Interviewer: The target is a CBS domain protein from Limimaricola: MKPLPRIAAIMTRDVVTATPGMDLLRAMHLLAFHGISGLPVVDADGRLVGMVSQRDCLKGALHAAYHAGPPGRVDEVMHAPVESLPADLDILTAIESFLANRYRRFPVLEEGRIVGIVSRGDVVRALAARESWVSS

The starting minibinder is: QKRMSLETAIEMTEVVITFYQQQLANADEDDFDPEEEDGMTFEEFLEYLENSIEGNKKRLARLQQQ

Modelled complex:
Amino acid sequence: MKPLPRIAAIMTRDVVTATPGMDLLRAMHLLAFHGISGLPVVDADGRLVGMVSQRDCLKGALHAAYHAGPPGRVDEVMHAPVESLPADLDILTAIESFLANRYRRFPVLEEGRIVGIVSRGDVVRALAARESWVSS
Amino acid sequence: QKRMSLETAIEMTEVVITFYQQQLANADEDDFDPEEEDGMTFEEFLEYLENSIEGNKKRLARLQQQ
């Protein structure tokens, strides 16, 4: 029986990240420039400490506008702790994690450090490609 | 603690418009989950995005005339 692919084989490795002290406007520019909906937040050691989305940034921007206050920082709007997947997880187990958690993406960790990001679509496509290859 | 400047408010509003425009351009009914979008139908979500773009464009115009 062939071993299942691991998420390390299908994940995006060139991960754009933010830092907790990053200015919210800067994080918003990163999201817009790269056309992505979320940023893992990592500390100086590359360890995952949170996740921030376009939606989180919009809420923070609206709050600052209503109160005429300074733009916030990423750590003021980010979600923590963040659920993540290990790099050696197989794709079927990864599907179960997506079903259980309603997340569209997971940061992928190796020894506590971010090594990638994987989407629900990445896993579904990888599973479909495996089934097609086997039947052909 | 510095108050939000007019320049920063303009820049923020510009990025907010960009976020909504990107969401509208990437909106796909086959990939749409109403529960992620506050229970909106796909058509309601598109209308929300369009209205948000227009509202923020009006806000931007007002800020630029100060």

All structures and binding changes here are computed, not measured.

Is the binder's V15N variant a poorer binder than the start, our first reference?

Designer: Yes, it is predicted to be far poorer. Val15 rests against the target's Met28 and His29, and with asparagine no reliable complex emerges. A polar amide probably suits this sheltered spot badly.

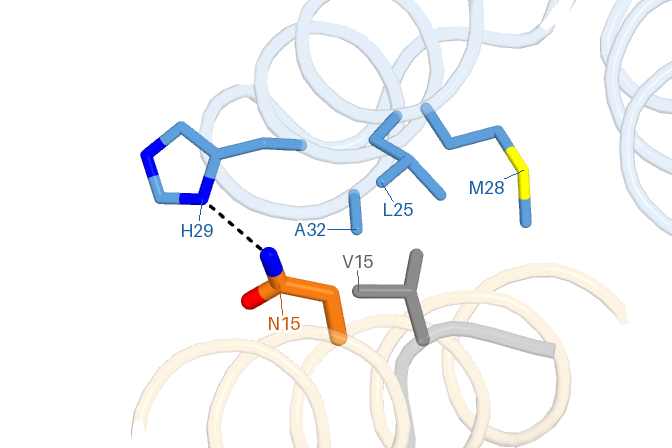
V15N, with the old side chain gray, the new one orange, and target Met28 and His29 blue. Dashes in these pictures mark polar contacts in a single prediction; the description keeps to bonds found in a majority of the models.

Interviewer: How does V15H affect the bound state?

Designer: The modelled complex is greatly destabilised, leaving the binder's placement uncertain. Histidine is larger and more polar than valine, which suggests that target Met28 and His29 prefer a compact, nonpolar neighbour.

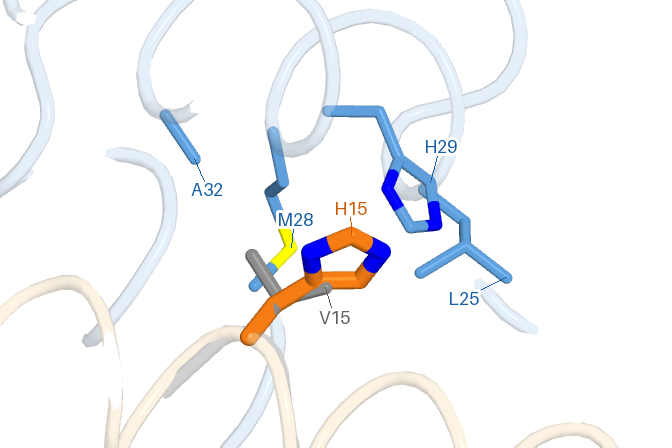
V15H laid onto the earlier pose, near target Met28 and His29.

Interviewer: What happens with E11K and Q23M together?

Designer: Predicted binding deteriorates. Binder Glu11 lies against target Leu25, while Gln23 grazes target Gln54 and Leu58. The new contacts are uncertain, and the charge reversal cannot be separated from the lost amide.

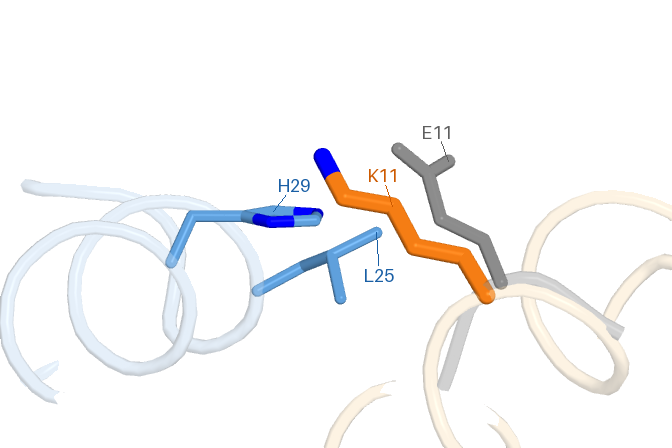
E11K laid onto the earlier pose, near target Leu25 and His29.

Interviewer: Does V15E with Q22S gain affinity?

Designer: No, computed affinity drops sharply, with no dependable binding mode. A charge replaces valine beside target Met28, and serine may be too short for Gln22's hydrogen bonds to the target's Gln54 and Ala32 backbone. Either could be responsible.

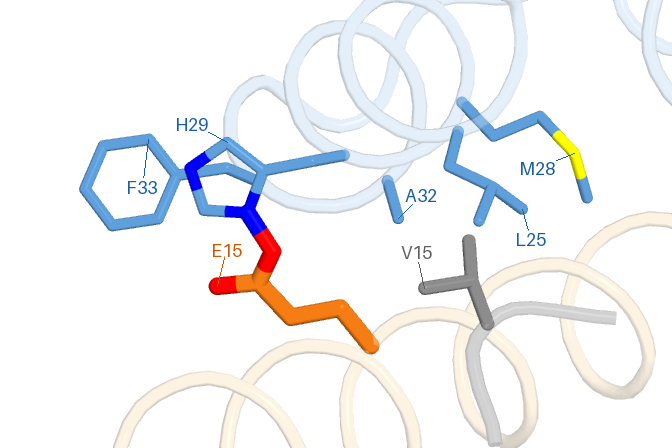
V15E near target Met28, His29 and Phe33.

Interviewer: Does binding rise after R3L?

Designer: No, it falls steeply in the prediction, and the binder has no clear placement. Its loop residue Arg3 only brushes target Ala68, so the contacts don't explain this.

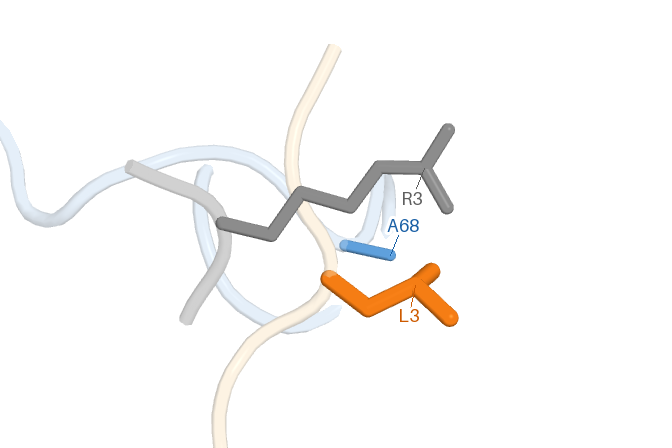
R3L near target Ala68.

Interviewer: Suppose Q23N were present. Would the binder be poorer?

Designer: No, it is predicted to be far better, and becomes the reference. Where glutamine only grazes the target, asparagine hydrogen-bonds to its Gln54, plausibly through better amide placement. Binder Glu36 also gains a salt bridge to target Arg120, although Gln22 loses its bond to target Gln54, and Asp38 its bridge to target Arg55.

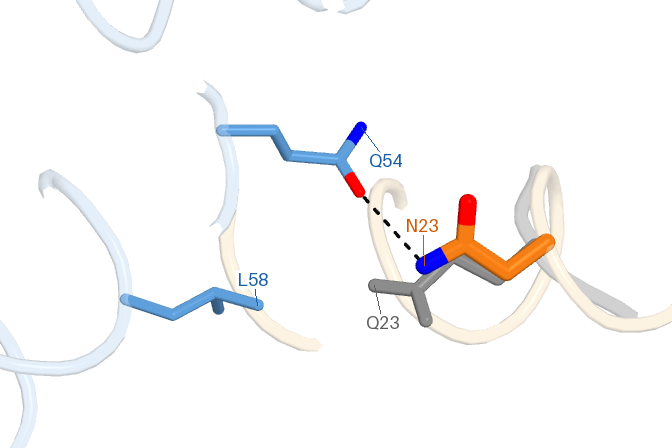
Q23N near target Gln54 and Leu58.

Interviewer: Is E11M poorer than this new reference?

Designer: Yes, far poorer in the model, with no trustworthy complex. Glu11 lies against target Leu25 and His29. Methionine could suit the leucine, but the histidine may favor a carboxylate.

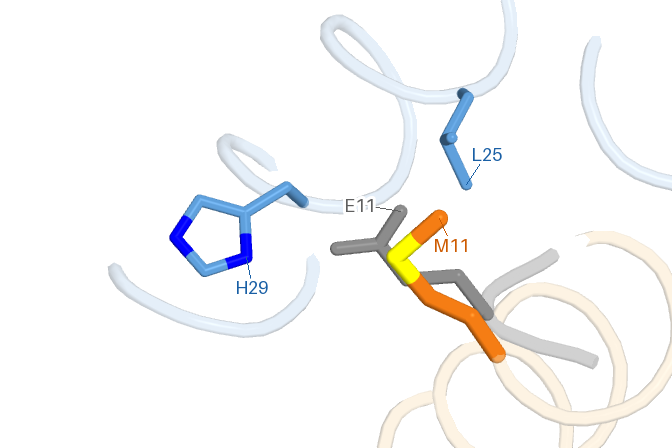
E11M near target Leu25 and His29.

Interviewer: How would you characterise the impact of T8F?

Designer: The predicted bound state is strongly destabilised and ill-defined. Thr8 sits against target Pro71, where a phenyl ring may not fit.

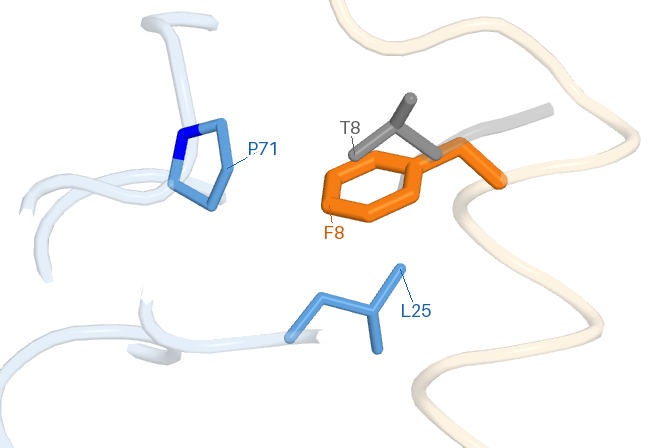
T8F near target Leu25 and Pro71.

Interviewer: What happens when the binder carries M4W and M12V?

Designer: Binding is expected to deteriorate badly, and no clear arrangement emerges. Met4 contacts target Ala64 and Gly69, and Met12 contacts target Met28, Ala61 and Pro71. Flexible methionines may follow this surface better than bulky tryptophan or short valine, but neither substitution is isolated.

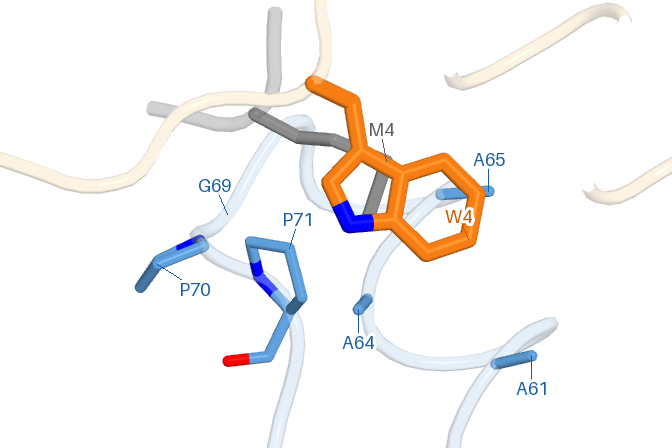
M4W near target Ala64, Gly69 and Pro71.

Interviewer: Is V16L with E35Y a gain-of-affinity pair?

Designer: No, predicted affinity is much reduced, and the new contacts are uncertain. Leucine may crowd target Leu58, which Val16 touches, while tyrosine cannot reproduce Glu35's salt bridge to target Arg102. Either or both could matter.

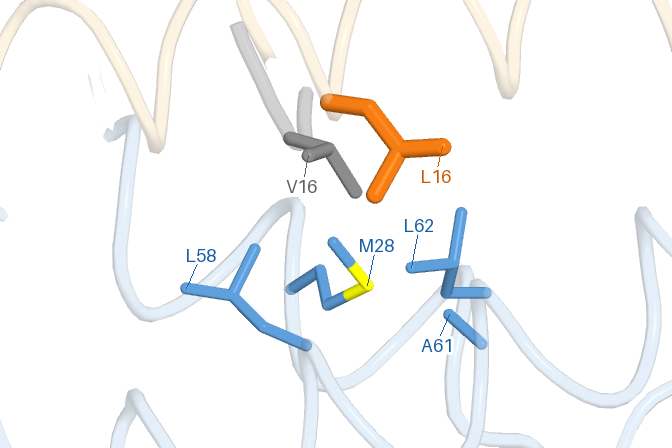
V16L near target Leu58, Ala61 and Leu62.

Interviewer: Does binding rise after K2E?

Designer: No, computed binding stays about flat, and the reference stands. Lys2 leans on target Pro70, whereas glutamate just skims target Ala68. Neither contact seems to contribute much.

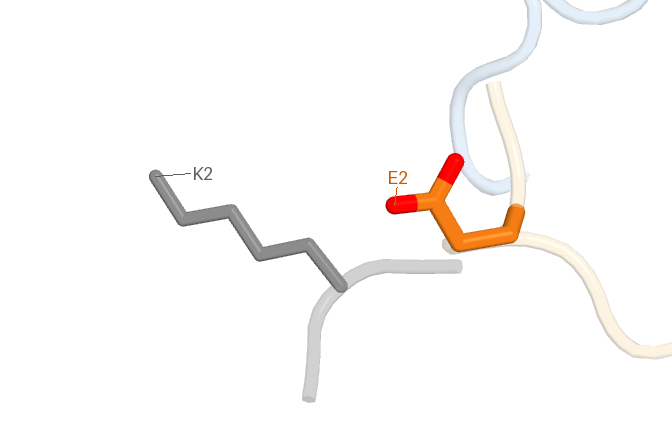
K2E, with the old binder laid onto the new pose.

Interviewer: Would E11H with Q22I make a poorer binder?

Designer: Yes, a far poorer one is predicted, with no settled position. Histidine removes the negative charge beside target Leu25 and His29, and isoleucine's side chain cannot make Gln22's hydrogen bond to the target's Ala32 backbone. Their separate effects are unknown.

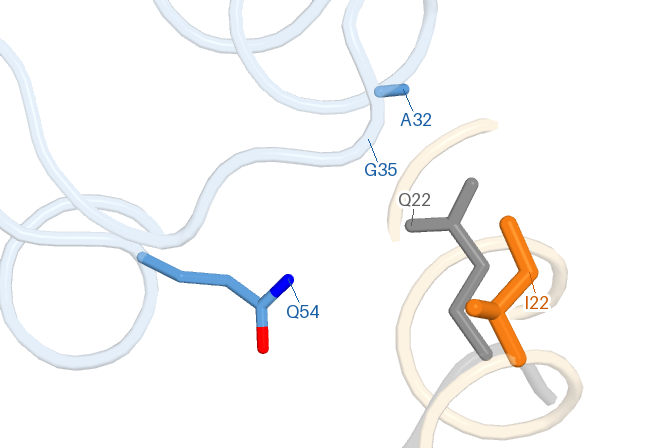
Q22I laid onto the earlier pose, near target Ala32, Gly35 and Gln54.

Interviewer: Is M4Y poorer than the reference?

Designer: Yes, modelled binding is poorer. Met4 nestles against target Ala64 and Gly69, while tyrosine makes only glancing contact with target Pro70. A rigid ring apparently fits here less well.

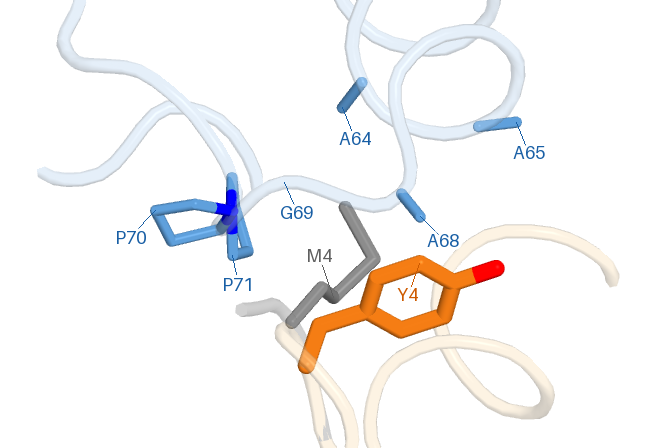
M4Y near target Ala64, Gly69 and Pro70.

Interviewer: What do N23E and D33E do to the bound state?

Designer: They greatly destabilise it in the prediction, leaving its geometry unclear. Asn23 hydrogen-bonds to target Gln54, and Asp33 forms a salt bridge with target Arg120. Both side chains lengthen and the first gains a charge, so either pairing might suffer.

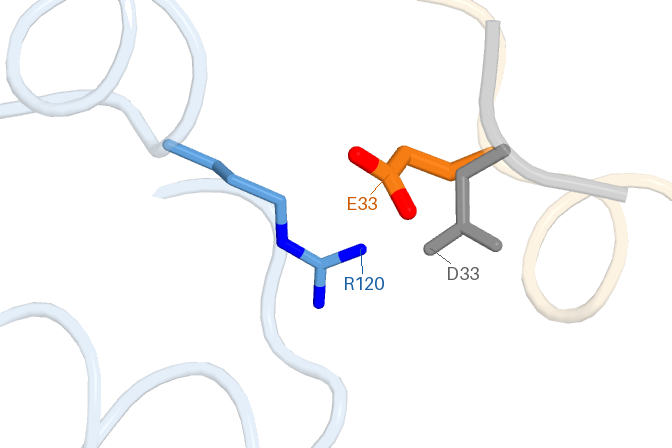
D33E laid onto the earlier pose, near target Arg120.

Interviewer: What happens to binding with F19L?

Designer: It is predicted to improve, so Leu19 joins Asn23 in the reference. Like phenylalanine, leucine contacts target Met28, Leu31, Ala32, Gln54 and Leu58, and the smaller hydrophobe may settle there more easily. Binder Asp38 regains its bridge to target Arg55, while Met4 loses target Gly69 and Met12 loses target Met28.

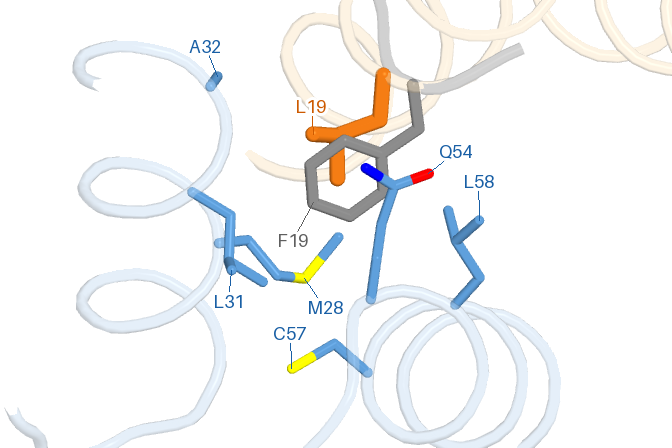
F19L near target Met28, Leu31, Ala32, Gln54 and Leu58.

Interviewer: Does N23Q with F32Y gain affinity?

Designer: Yes, computed affinity improves, and both enter the reference. Glutamine keeps asparagine's hydrogen bond to target Gln54, a bond it lacks in the starting design. In the binder's loop, Phe32 has no lasting target contact, whereas tyrosine lightly meets target Arg104. Neither substitution can take the credit alone.

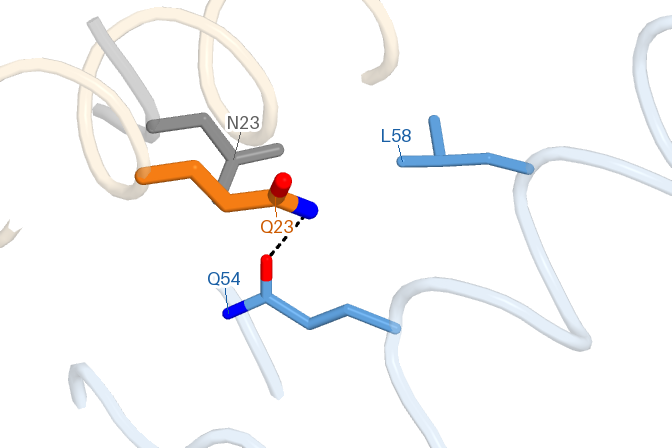
N23Q near target Gln54 and Leu58.

Interviewer: Does binding rise after M4H?

Designer: No, predicted binding falls. Met4 now touches target Ala64, Gly69 and Pro71, and histidine holds none of them, although binder Met12 regains target Met28. Again, this patch seems to prefer a flexible nonpolar chain to a ring.

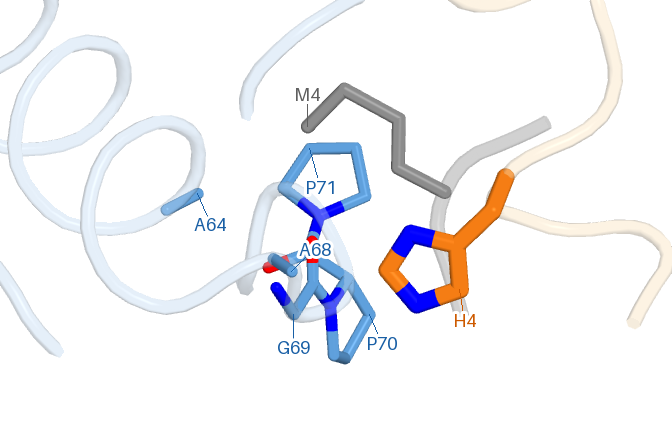
M4H near target Ala64, Gly69 and Pro71.

Interviewer: Suppose L19F and R59N were present. Would binding be poorer?

Designer: Yes, far poorer by prediction. Phenylalanine meets the same target residues as leucine, but the hydrogen bond to target Gln54 passes from binder Gln23 to Gln22, and Met12 loses target Leu25. The ring may shift the binder's first helix. However, R59N also removes the second helix's faint contact with target Ala65, so the cause remains open.

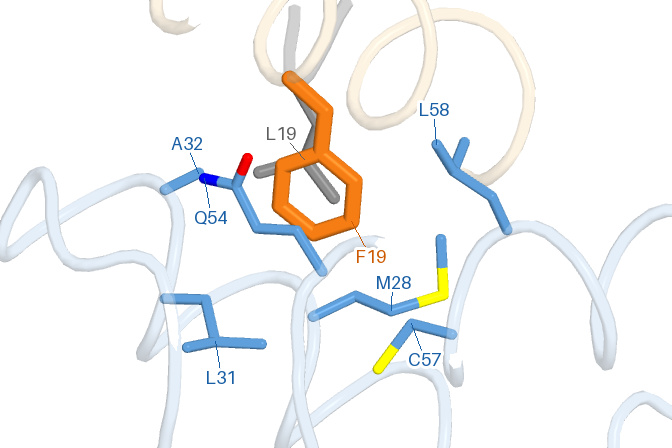
L19F near target Met28, Gln54 and Leu58.

Interviewer: Is M12L a poorer binder than the reference?

Designer: No, it is modelled as about equivalent, and is not kept. Leucine retains target Leu25 and Ala61 and trades Pro71 for Met28, while binder Met4 also loses target Pro71. Either hydrophobe appears to serve.

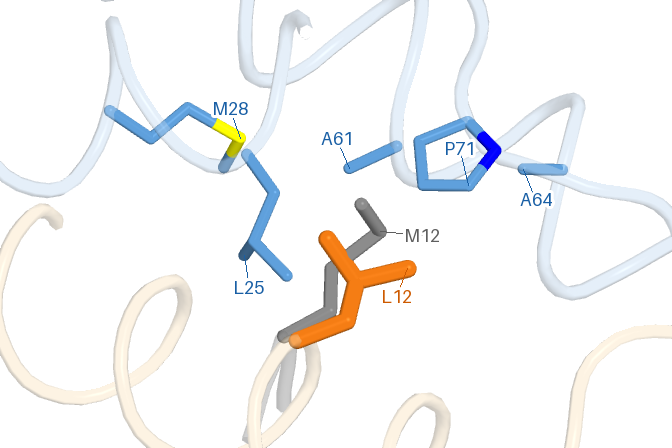
M12L near target Leu25, Met28, Ala61 and Pro71.

Interviewer: Which design ranks best overall?

Designer: The one carrying F19L and F32Y, with position 23 back at glutamine. It is predicted to bind far better than the start, through a confidently modelled interface: QKRMSLETAIEMTEVVITLYQQQLANADEDDYDPEEEDGMTFEEFLEYLENSIEGNKKRLARLQQQ

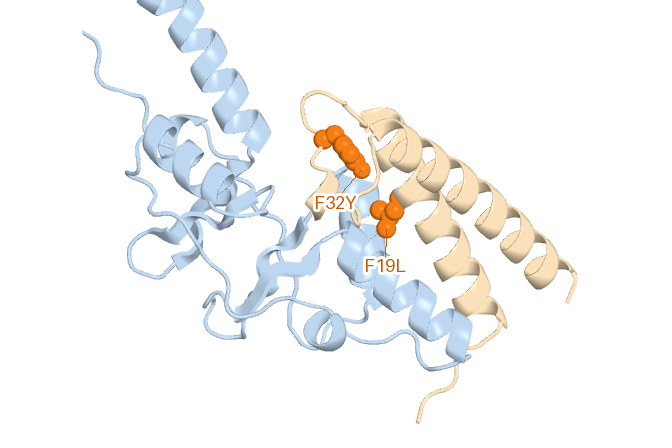
The final complex, with the target pale blue, the binder pale orange, and binder Leu19 and Tyr32 as orange spheres.

Interviewer: What does this target want from a binder?

Designer: The predictions favor a helix with modestly sized nonpolar side chains: Val15 against target Met28 and His29, Val16 and Tyr20 against target Leu58, leucine over phenylalanine at 19, and methionine or leucine at 12. Ahead of that helix, flexible Met4 covers target Ala64, Gly69 and Pro71.

They also favor polar partners around this core: Glu11 for target His29, Gln22 for the target's Ala32 backbone, and an amide at 23 placed to hydrogen-bond with target Gln54. The binder's acidic loop meets the target's arginines, with Asp31 and Glu36 at Arg104, Glu35 at Arg102, and Glu37 and Asp38 at Arg55.

In the binder, they argue against polar residues at 15, rings at 4, phenylalanine at 8, leucine at 3, and giving up Glu11.